A binder for this site had to cover greasy side chains that sit among lysines, a glutamate and the polar edge of a strand. Burying hydrocarbon is favorable, but taking water away from a polar group is costly unless that group finds a new partner. The target was a type II toxin-antitoxin system RelE/ParE family toxin from Nostoc sp., and the binder was an antibody Fv. All structures and outcomes here were computed, and none was verified by experiment.

Target sequence: MNTQYLTSFLKDIKALKSTPHFESIKVLAFEEIPNTLSFTEITNIKKLKGYDNAYRIKIGNYRIGIIFDGETIIF

Starting design: VH: QVHLVQSGAEVKEPGSSVTVSCKASGGTFELFYISWVRQAPGQGLEWMGGILIIVEWKTSAQRFQGRVTFTADESTTTVYMDLSSLRSDDTAVYYCARIMPKLNPYGVLELLGPLESWGQGTLVTVSS VL: EIVMTQSPATLSLSSGERATLSCRASRSVGSWLAWYQQKPGQAPRLLIYDASNRATGFSARFAGSGSGTEFTLTISSLQSEDSAIYYCQQSLSLLSITFGQGTKVEIK

Predicted structure:
Amino acid sequence: MNTQYLTSFLKDIKALKSTPHFESIKVLAFEEIPNTLSFTEITNIKKLKGYDNAYRIKIGNYRIGIIFDGETIIF
Amino acid sequence: QVHLVQSGAEVKEPGSSVTVSCKASGGTFELFYISWVRQAPGQGLEWMGGILIIVEWKTSAQRFQGRVTFTADESTTTVYMDLSSLRSDDTAVYYCARIMPKLNPYGVLELLGPLESWGQGTLVTVSS
Amino acid sequence: EIVMTQSPATLSLSSGERATLSCRASRSVGSWLAWYQQKPGQAPRLLIYDASNRATGFSARFAGSGSGTEFTLTISSLQSEDSAIYYCQQSLSLLSITFGQGTKVEIK
């Protein structure tokens, strides 16, 4: 999957350096999702009501917002 | 514009380690992905890995896993490549290079892409 | 791993001729392909990105094309300063960046 990242997302991850979720969020965003062959293979994902192409992925107590335009996932 | 300046040439013994530095100027250093590419004499380009500085996300090519480490120092805007257990076939010019930032008007960065800015290269010679 | 294969290995042409360099990927890389020019003793320079976008500082004589698995770099009127080795590179994933083996372009 092609991925792009908002600078605000990257700064949010930096702010989580001292938390137990820091490594798992990095692995999800930079390794797991980019290596996924199709959008339908992504687990723990739900579409957000009232938004076109907006979804969230759940990791523990965190929800990661994404946009999917049919080709690119934007974090 | 982003400029990358690397440390000077090194001559090393087999079995030792080397550190090559890559100092950046211009741009917003924490948002850089710095990639490392080497070129043995008369040979093509070989990607070694890299680091996304803001979150310290590191990648390495499989053939270098266990031998290569990337670090960054934001206070000096410098990235380091450490290669251990050197052998003669590690003799090469080592380049640092920055992934081209593709920023749309909405502040979205594409972190995958070509290597836009290159350092001048650092010759590492592993003697016998 | 995506294997990038370039042809020919060497292209010897006269000044003013049209040079055509080929790059093939072992699987589709979409439009995520770059070309680099490297002269002796110098670092590579980014020449083409996203298959067809020319980098700053290169003449309109350089044109990239292709998508998927087949890509072409064309130099429309070869100049002496174009003598160099040209590399293609897939830029689909930061997890596995790969280069072609290079095409040497030389002037007769």

Numbering runs sequentially along each chain. Binder residues are marked heavy or light, and all others belong to the target.

At the start, heavy CDR-H2 lay against the helical residues Leu10, Lys11, Ile13, Lys14, Lys26, Phe30 and Glu31, while heavy CDR-H3 ran along the strand containing Gln4, Tyr5 and Leu6. Heavy Glu30 and framework Glu74 formed salt bridges with Lys14. Each variant was built on, and compared with, the best design so far, called the template.

## Variant 1: light 32

Light p.Trp32Phe, in CDR-L1, left predicted binding about the same. The tryptophan had rested against Asn2, which the smaller ring only grazed, and heavy Glu110 gained a hydrogen bond to Gln4. The large ring's contact seemed to matter little, and the starting design remained the template.

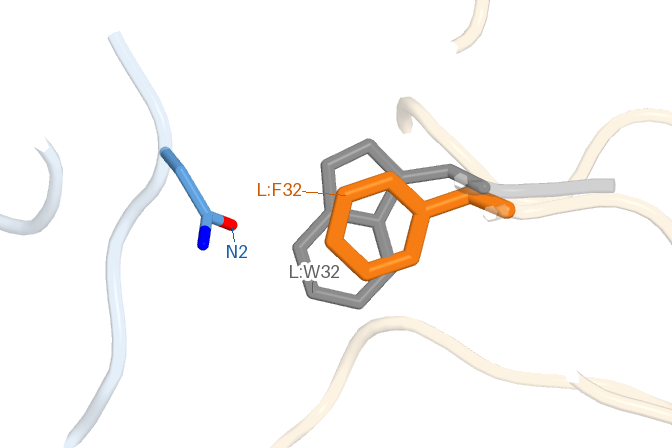
Light p.Trp32Phe near Asn2, with the old side chain in gray, the new one in orange and target residues in blue. Here and below, any dashes link polar atoms that lie close in one sampled model; the text counts only contacts that most of the models share.

## Variant 2: heavy 109

The predicted effect of heavy p.Leu109Met, in CDR-H3, was neutral. Both residues made a backbone-to-backbone hydrogen bond with Tyr5, and methionine also reached Thr7. Nearby, heavy Val108 picked up Tyr5 and heavy Glu110 hydrogen-bonded to Gln4. Extra contacts thus did not guarantee a gain, and the mutation was not kept.

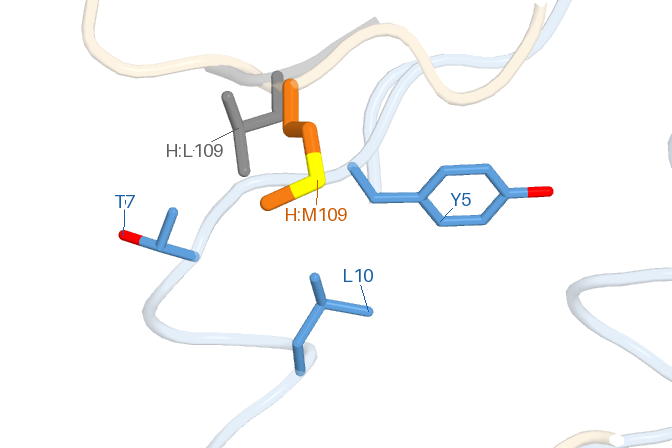
Heavy p.Leu109Met with target Tyr5, Thr7 and Leu10.

## Variant 3: heavy 54 and 56

With heavy p.Ile54Ala + p.Glu56Thr, both in CDR-H2, the design was expected to be a far weaker binder. No reliable pose emerged. Heavy Ile54 had covered Leu10, Lys11 and Lys14, while heavy Glu56 had lain at the fringe of Lys17 and Lys26. Losing hydrophobic bulk or losing a negative charge near lysines could each have been responsible. The pair was discarded.

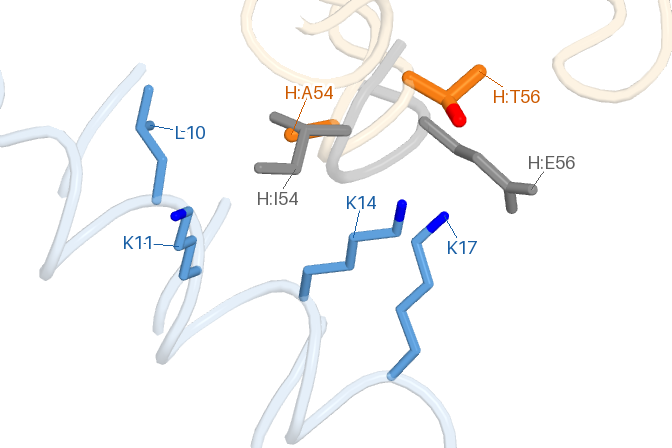
Heavy p.Ile54Ala + p.Glu56Thr with target Leu10, Lys11, Lys14 and Lys17.

## Variant 4: heavy 112

Heavy p.Leu112Arg, in CDR-H3, was predicted to bind more tightly. Leucine had only brushed Asn2, whereas arginine hydrogen-bonded to it. Heavy Val108 also gained contact with Tyr5, and heavy Glu110 lost its packing against Gln4. A long hydrogen-bond donor probably suited this polar end of the target better than hydrocarbon did. This variant became the template.

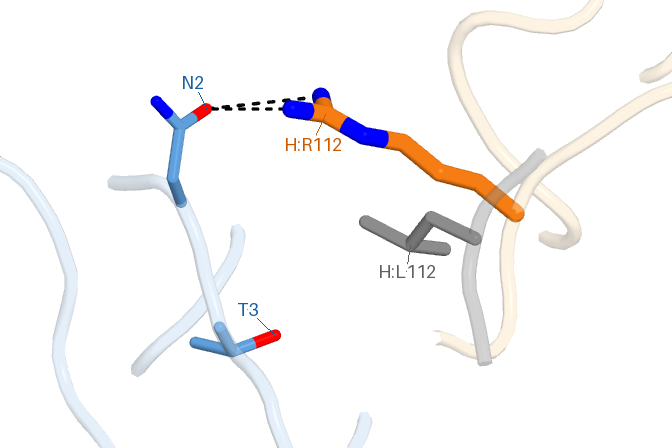
Heavy p.Leu112Arg with target Asn2 and Thr3.

## Variant 5: heavy 54

The modelled interface deteriorated with heavy p.Ile54Leu. Leucine kept the contacts with Leu10 and Lys14 but lost Lys11. The two residues are isomers, so the likely cause was shape: isoleucine branches closer to the backbone and apparently fitted this stretch of helix better. Heavy Ile54 stayed.

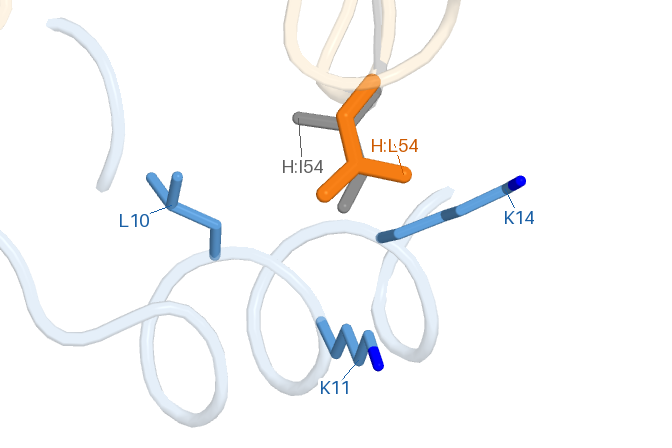
Heavy p.Ile54Leu with target Leu10, Lys11 and Lys14.

## Variant 6: heavy 31

Heavy p.Leu31Ala, in CDR-H1, was expected to hurt. In the template the leucine leaned on Thr7, while alanine made no lasting contact with the target. Threonine offers a methyl group for packing, and alanine was presumably too short to reach it. The leucine was retained.

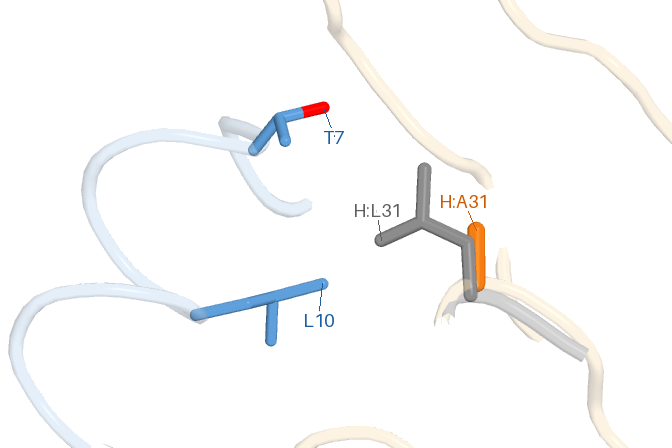
Heavy p.Leu31Ala with target Thr7 and Leu10.

## Variant 7: heavy 55

For heavy p.Val55Tyr, in CDR-H2, the predicted effect was strongly negative, and the complex could not be placed with confidence. Valine had nestled among Ile13, Lys26 and Phe30, with a backbone hydrogen bond to Lys26. A space that suited so compact a residue probably had no room for a phenol ring. The template was unchanged.

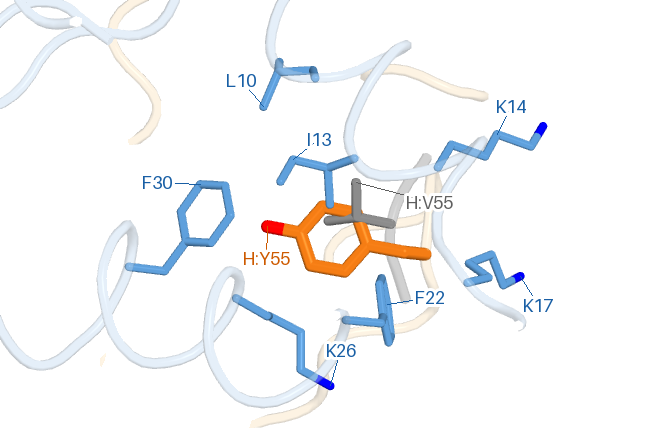
Heavy p.Val55Tyr with target Leu10, Ile13, Lys14, Lys17, Phe22, Lys26 and Phe30.

## Variant 8: heavy 52 and 111

Heavy p.Leu52Asp + p.Leu111Met, in CDR-H2 and CDR-H3 respectively, was predicted to bind much more weakly. Both leucines had touched Phe30, and heavy Leu111 also met Tyr5; the variant gave no trustworthy pose. A carboxylate buried against an aromatic face was a plausible cause, but the methionine could not be cleared of blame. Neither mutation was kept.

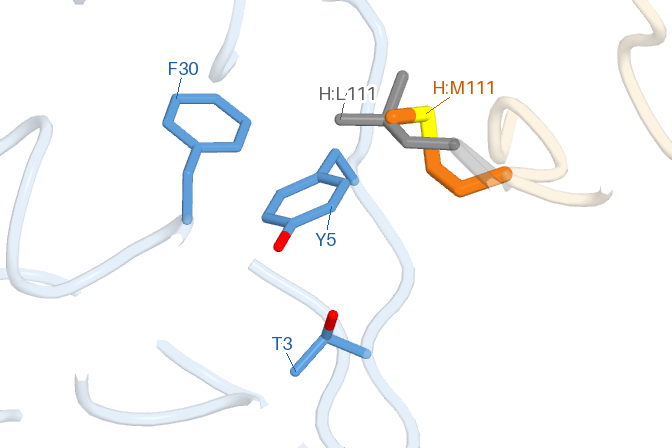
Heavy p.Leu111Met with target Thr3, Tyr5 and Phe30.

## Variant 9: heavy 112

Heavy p.Arg112Lys was expected neither to help nor to hurt. Lysine preserved the hydrogen bond to Asn2, and heavy Glu110 regained its packing against Gln4. This suggested that the position favored a long, positively charged donor, with no special need for arginine. The template kept heavy Arg112.

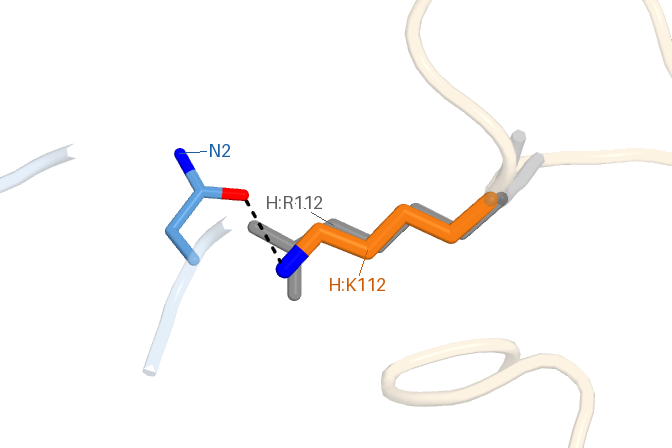
Heavy p.Arg112Lys with target Asn2.

## Variant 10: heavy 57

With heavy p.Trp57Tyr, in CDR-H2, the modelled interface improved. Like tryptophan, tyrosine lay against Phe30 and Glu31 and hydrogen-bonded to Glu31, but it also reached Lys26. Elsewhere, heavy Gly107 formed a backbone-to-backbone hydrogen bond with Thr7, while heavy Val108 lost Tyr5. The slimmer ring may have let the binder settle better while still supplying an aromatic face and a donor. The mutation was carried forward.

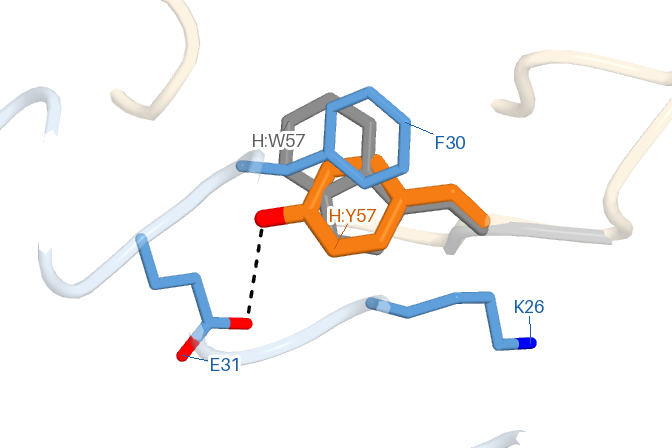
Heavy p.Trp57Tyr with target Lys26, Phe30 and Glu31.

## Variant 11: heavy 52

Heavy p.Leu52Phe was expected to give a far weaker binder. Phenylalanine kept the contact with Phe30 and added Leu10, while heavy Tyr57 lost Lys26. These changes hardly explained so large a drop, though the rigid ring may have crowded its neighbors. Together with the aspartate in variant 8, the result hinted that both size and hydrophobicity mattered here. Heavy Leu52 stayed.

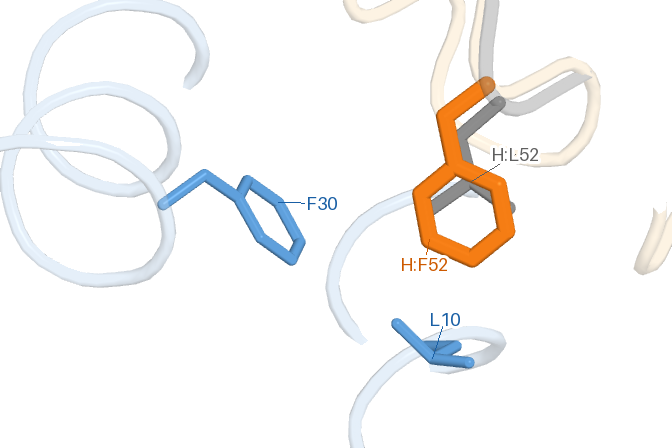
Heavy p.Leu52Phe with target Leu10 and Phe30.

## Variant 12: heavy 103

The predicted effect of heavy p.Leu103Asp, in CDR-H3, was negative. Leucine had only skimmed Thr7, and aspartate made no persistent target contact. Further along the loop, heavy Val108 lost Ile74, although heavy Leu109 gained Leu10 and heavy Gly107 showed a further backbone hydrogen bond to Thr7. The charge may have acted indirectly by disturbing the loop. It was not adopted.

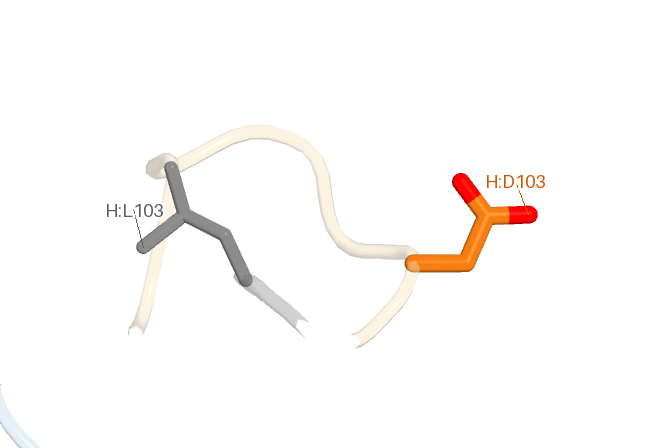
Heavy p.Leu103Asp, with the old binder laid onto the new pose and no target residue close enough to draw.

## Variant 13: light 94

Light p.Leu94Gln, in CDR-L3, was predicted to bind more weakly. Leucine had lain loosely near Thr3, Tyr5, Phe30 and Pro34, whereas glutamine hydrogen-bonded to Tyr5 and the backbone of Phe30. In these largely nonpolar surroundings, the new bonds may not have repaid the cost of stripping water from the amide. The leucine remained.

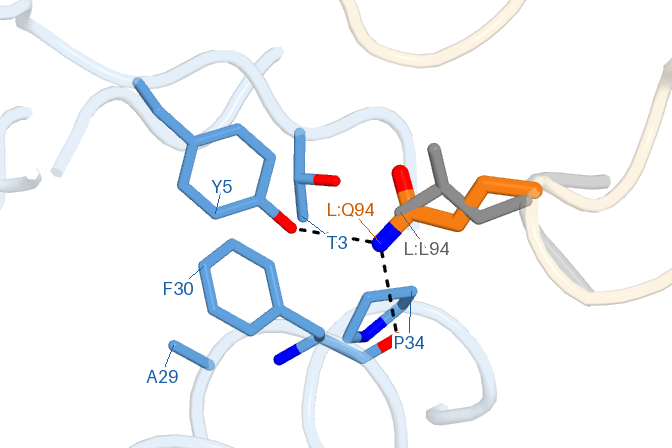
Light p.Leu94Gln with target Thr3, Tyr5, Ala29, Phe30 and Pro34.

## Variant 14: heavy 54 and 109

The modelled interface deteriorated sharply with heavy p.Ile54Val + p.Leu109Ile. Heavy Val54 held Leu10 and Lys14 but lost Lys11, as leucine had in variant 5. Heavy Ile109 kept the backbone bond to Tyr5 and touched Thr7, while heavy Leu31 lost its own contact with Thr7. The repeated loss of Lys11 was suggestive, but the two mutations could not be judged separately. Both were dropped.

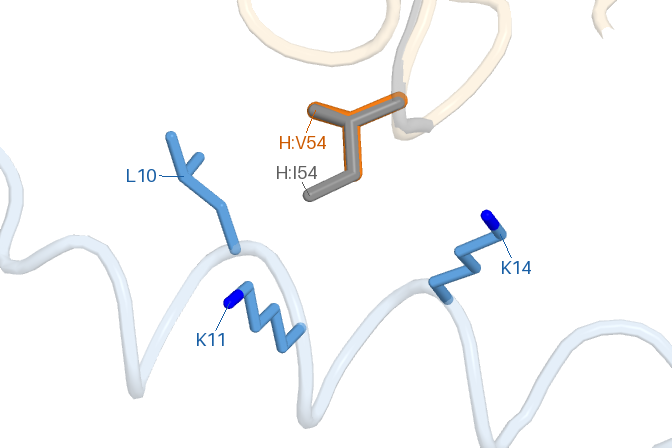
Heavy p.Ile54Val with target Leu10, Lys11 and Lys14.

## Variant 15: heavy 108 and light 95

Heavy p.Val108Ile + light p.Leu95Gln, in CDR-H3 and CDR-L3, was expected to be a stronger binder. Isoleucine met Gln4, Leu6 and Ile74 just as valine had, perhaps filling the space more fully. At light 95, packing against Glu31 gave way to a hydrogen bond with the backbone of Phe30, and heavy Tyr57 lost Lys26. Unlike its neighbor in variant 13, this glutamine replaced a leucine lying against a charged residue, where an amide may fit more comfortably. Neither mutation could be credited alone, and both entered the template.

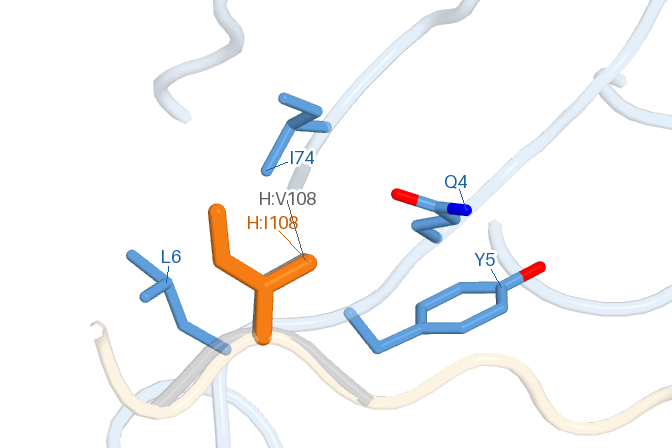
Heavy p.Val108Ile with target Gln4, Tyr5, Leu6 and Ile74.

## Variant 16: heavy 32

For heavy p.Phe32Ser, in CDR-H1, the predicted effect was negative. Neither residue held a stable contact with the target, yet light Leu94 lost the contact with Phe30 that it had in the template. Direct contacts did not explain the result; the ring may have supported the binder's own loops. The phenylalanine was kept.

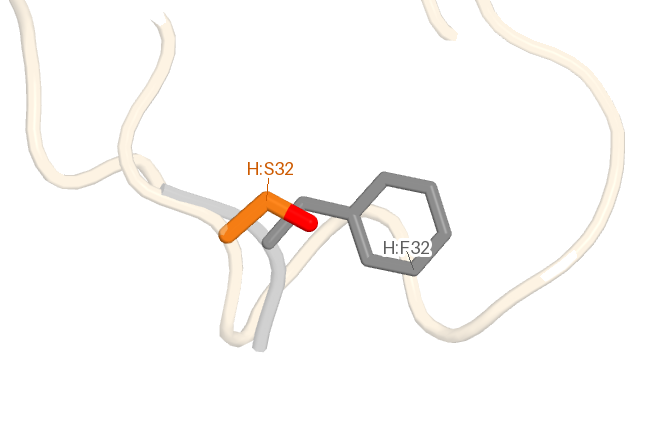
Heavy p.Phe32Ser, with no target residue close enough to draw.

## Variant 17: heavy 103

Heavy p.Leu103Ile was predicted to bind about as tightly as the template, which stayed in place. Both residues made only glancing contact with Thr7. Set beside the aspartate of variant 12, this suggested that nonpolar character mattered more here than exact shape.

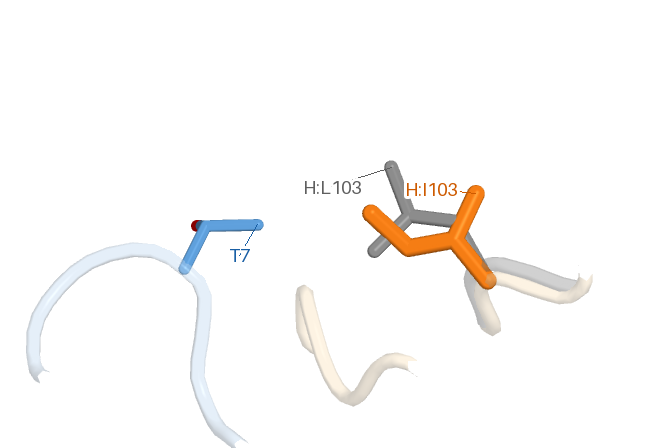
Heavy p.Leu103Ile with target Thr7.

## Variant 18: heavy 107 and 111

Heavy p.Gly107Asp + p.Leu111Ile, both in CDR-H3, was expected to hurt. The backbone bond from heavy 107 to Thr7 survived, as did the contacts of heavy 111 with Tyr5 and Phe30, but light Leu94 lost Phe30. The cause was unclear: giving up glycine's flexibility, adding a charge or changing the branching could each have strained the loop. The pair was set aside.

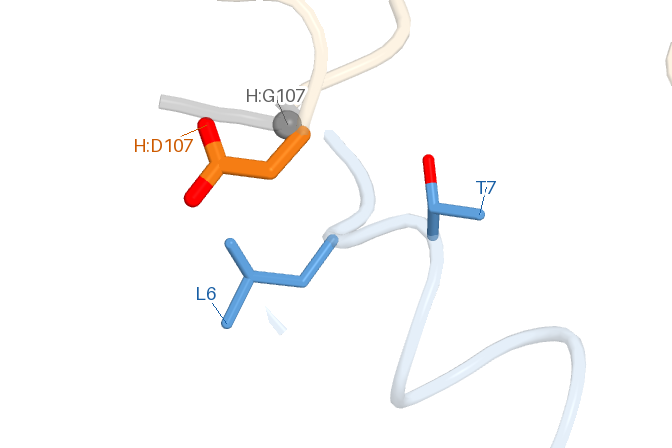
Heavy p.Gly107Asp with target Leu6 and Thr7.

## The final design and what the target favored

The best design was variant 15, carrying heavy p.Trp57Tyr + p.Val108Ile + p.Leu112Arg and light p.Leu95Gln. It was predicted to bind far more tightly than the starting design, and its interface was modelled with confidence.

Final design: VH: QVHLVQSGAEVKEPGSSVTVSCKASGGTFELFYISWVRQAPGQGLEWMGGILIIVEYKTSAQRFQGRVTFTADESTTTVYMDLSSLRSDDTAVYYCARIMPKLNPYGILELRGPLESWGQGTLVTVSS VL: EIVMTQSPATLSLSSGERATLSCRASRSVGSWLAWYQQKPGQAPRLLIYDASNRATGFSARFAGSGSGTEFTLTISSLQSEDSAIYYCQQSLSLQSITFGQGTKVEIK

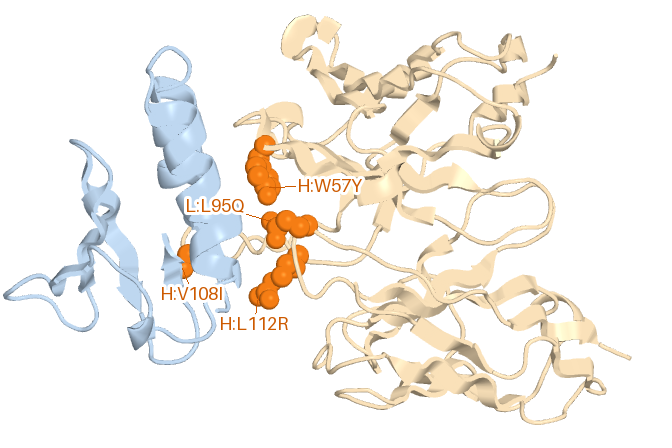
The whole final complex, with the target in pale blue, the binder in pale orange and side chains that differ from the start as orange spheres.

The predictions favored closely fitted aliphatic side chains over the target's helices: heavy Ile54 across Leu10, Lys11 and Lys14, compact heavy Val55 among Leu10, Ile13, Lys26 and Phe30, and heavy Leu31 on Thr7. Phe30 was a hub, also surrounded by heavy Leu52, Tyr57 and Leu111 and light Leu94. Along the strand, heavy Gly107 and Leu109 made backbone bonds with Thr7 and Tyr5, while heavy Ile108 covered Gln4, Leu6 and Ile74.

Polar groups were favored where a partner was at hand, with arginine or lysine at heavy 112 for Asn2 and tyrosine at heavy 57 for Glu31. The final model also paired light Gln95 with the Phe30 backbone, heavy Glu110 with Gln4, heavy Glu30 and Glu74 with Lys14, and heavy Glu56 with Lys17, though none of these was tested alone.

The predictions argued against aromatic rings at heavy 52 and 55, against reshaping heavy Ile54 or shortening heavy Leu31, and against polar replacements for light Leu94, heavy Leu103 and heavy Phe32, even though the last two had little or no target contact. Overall, they favored a snug nonpolar center with matched polar partners around its rim.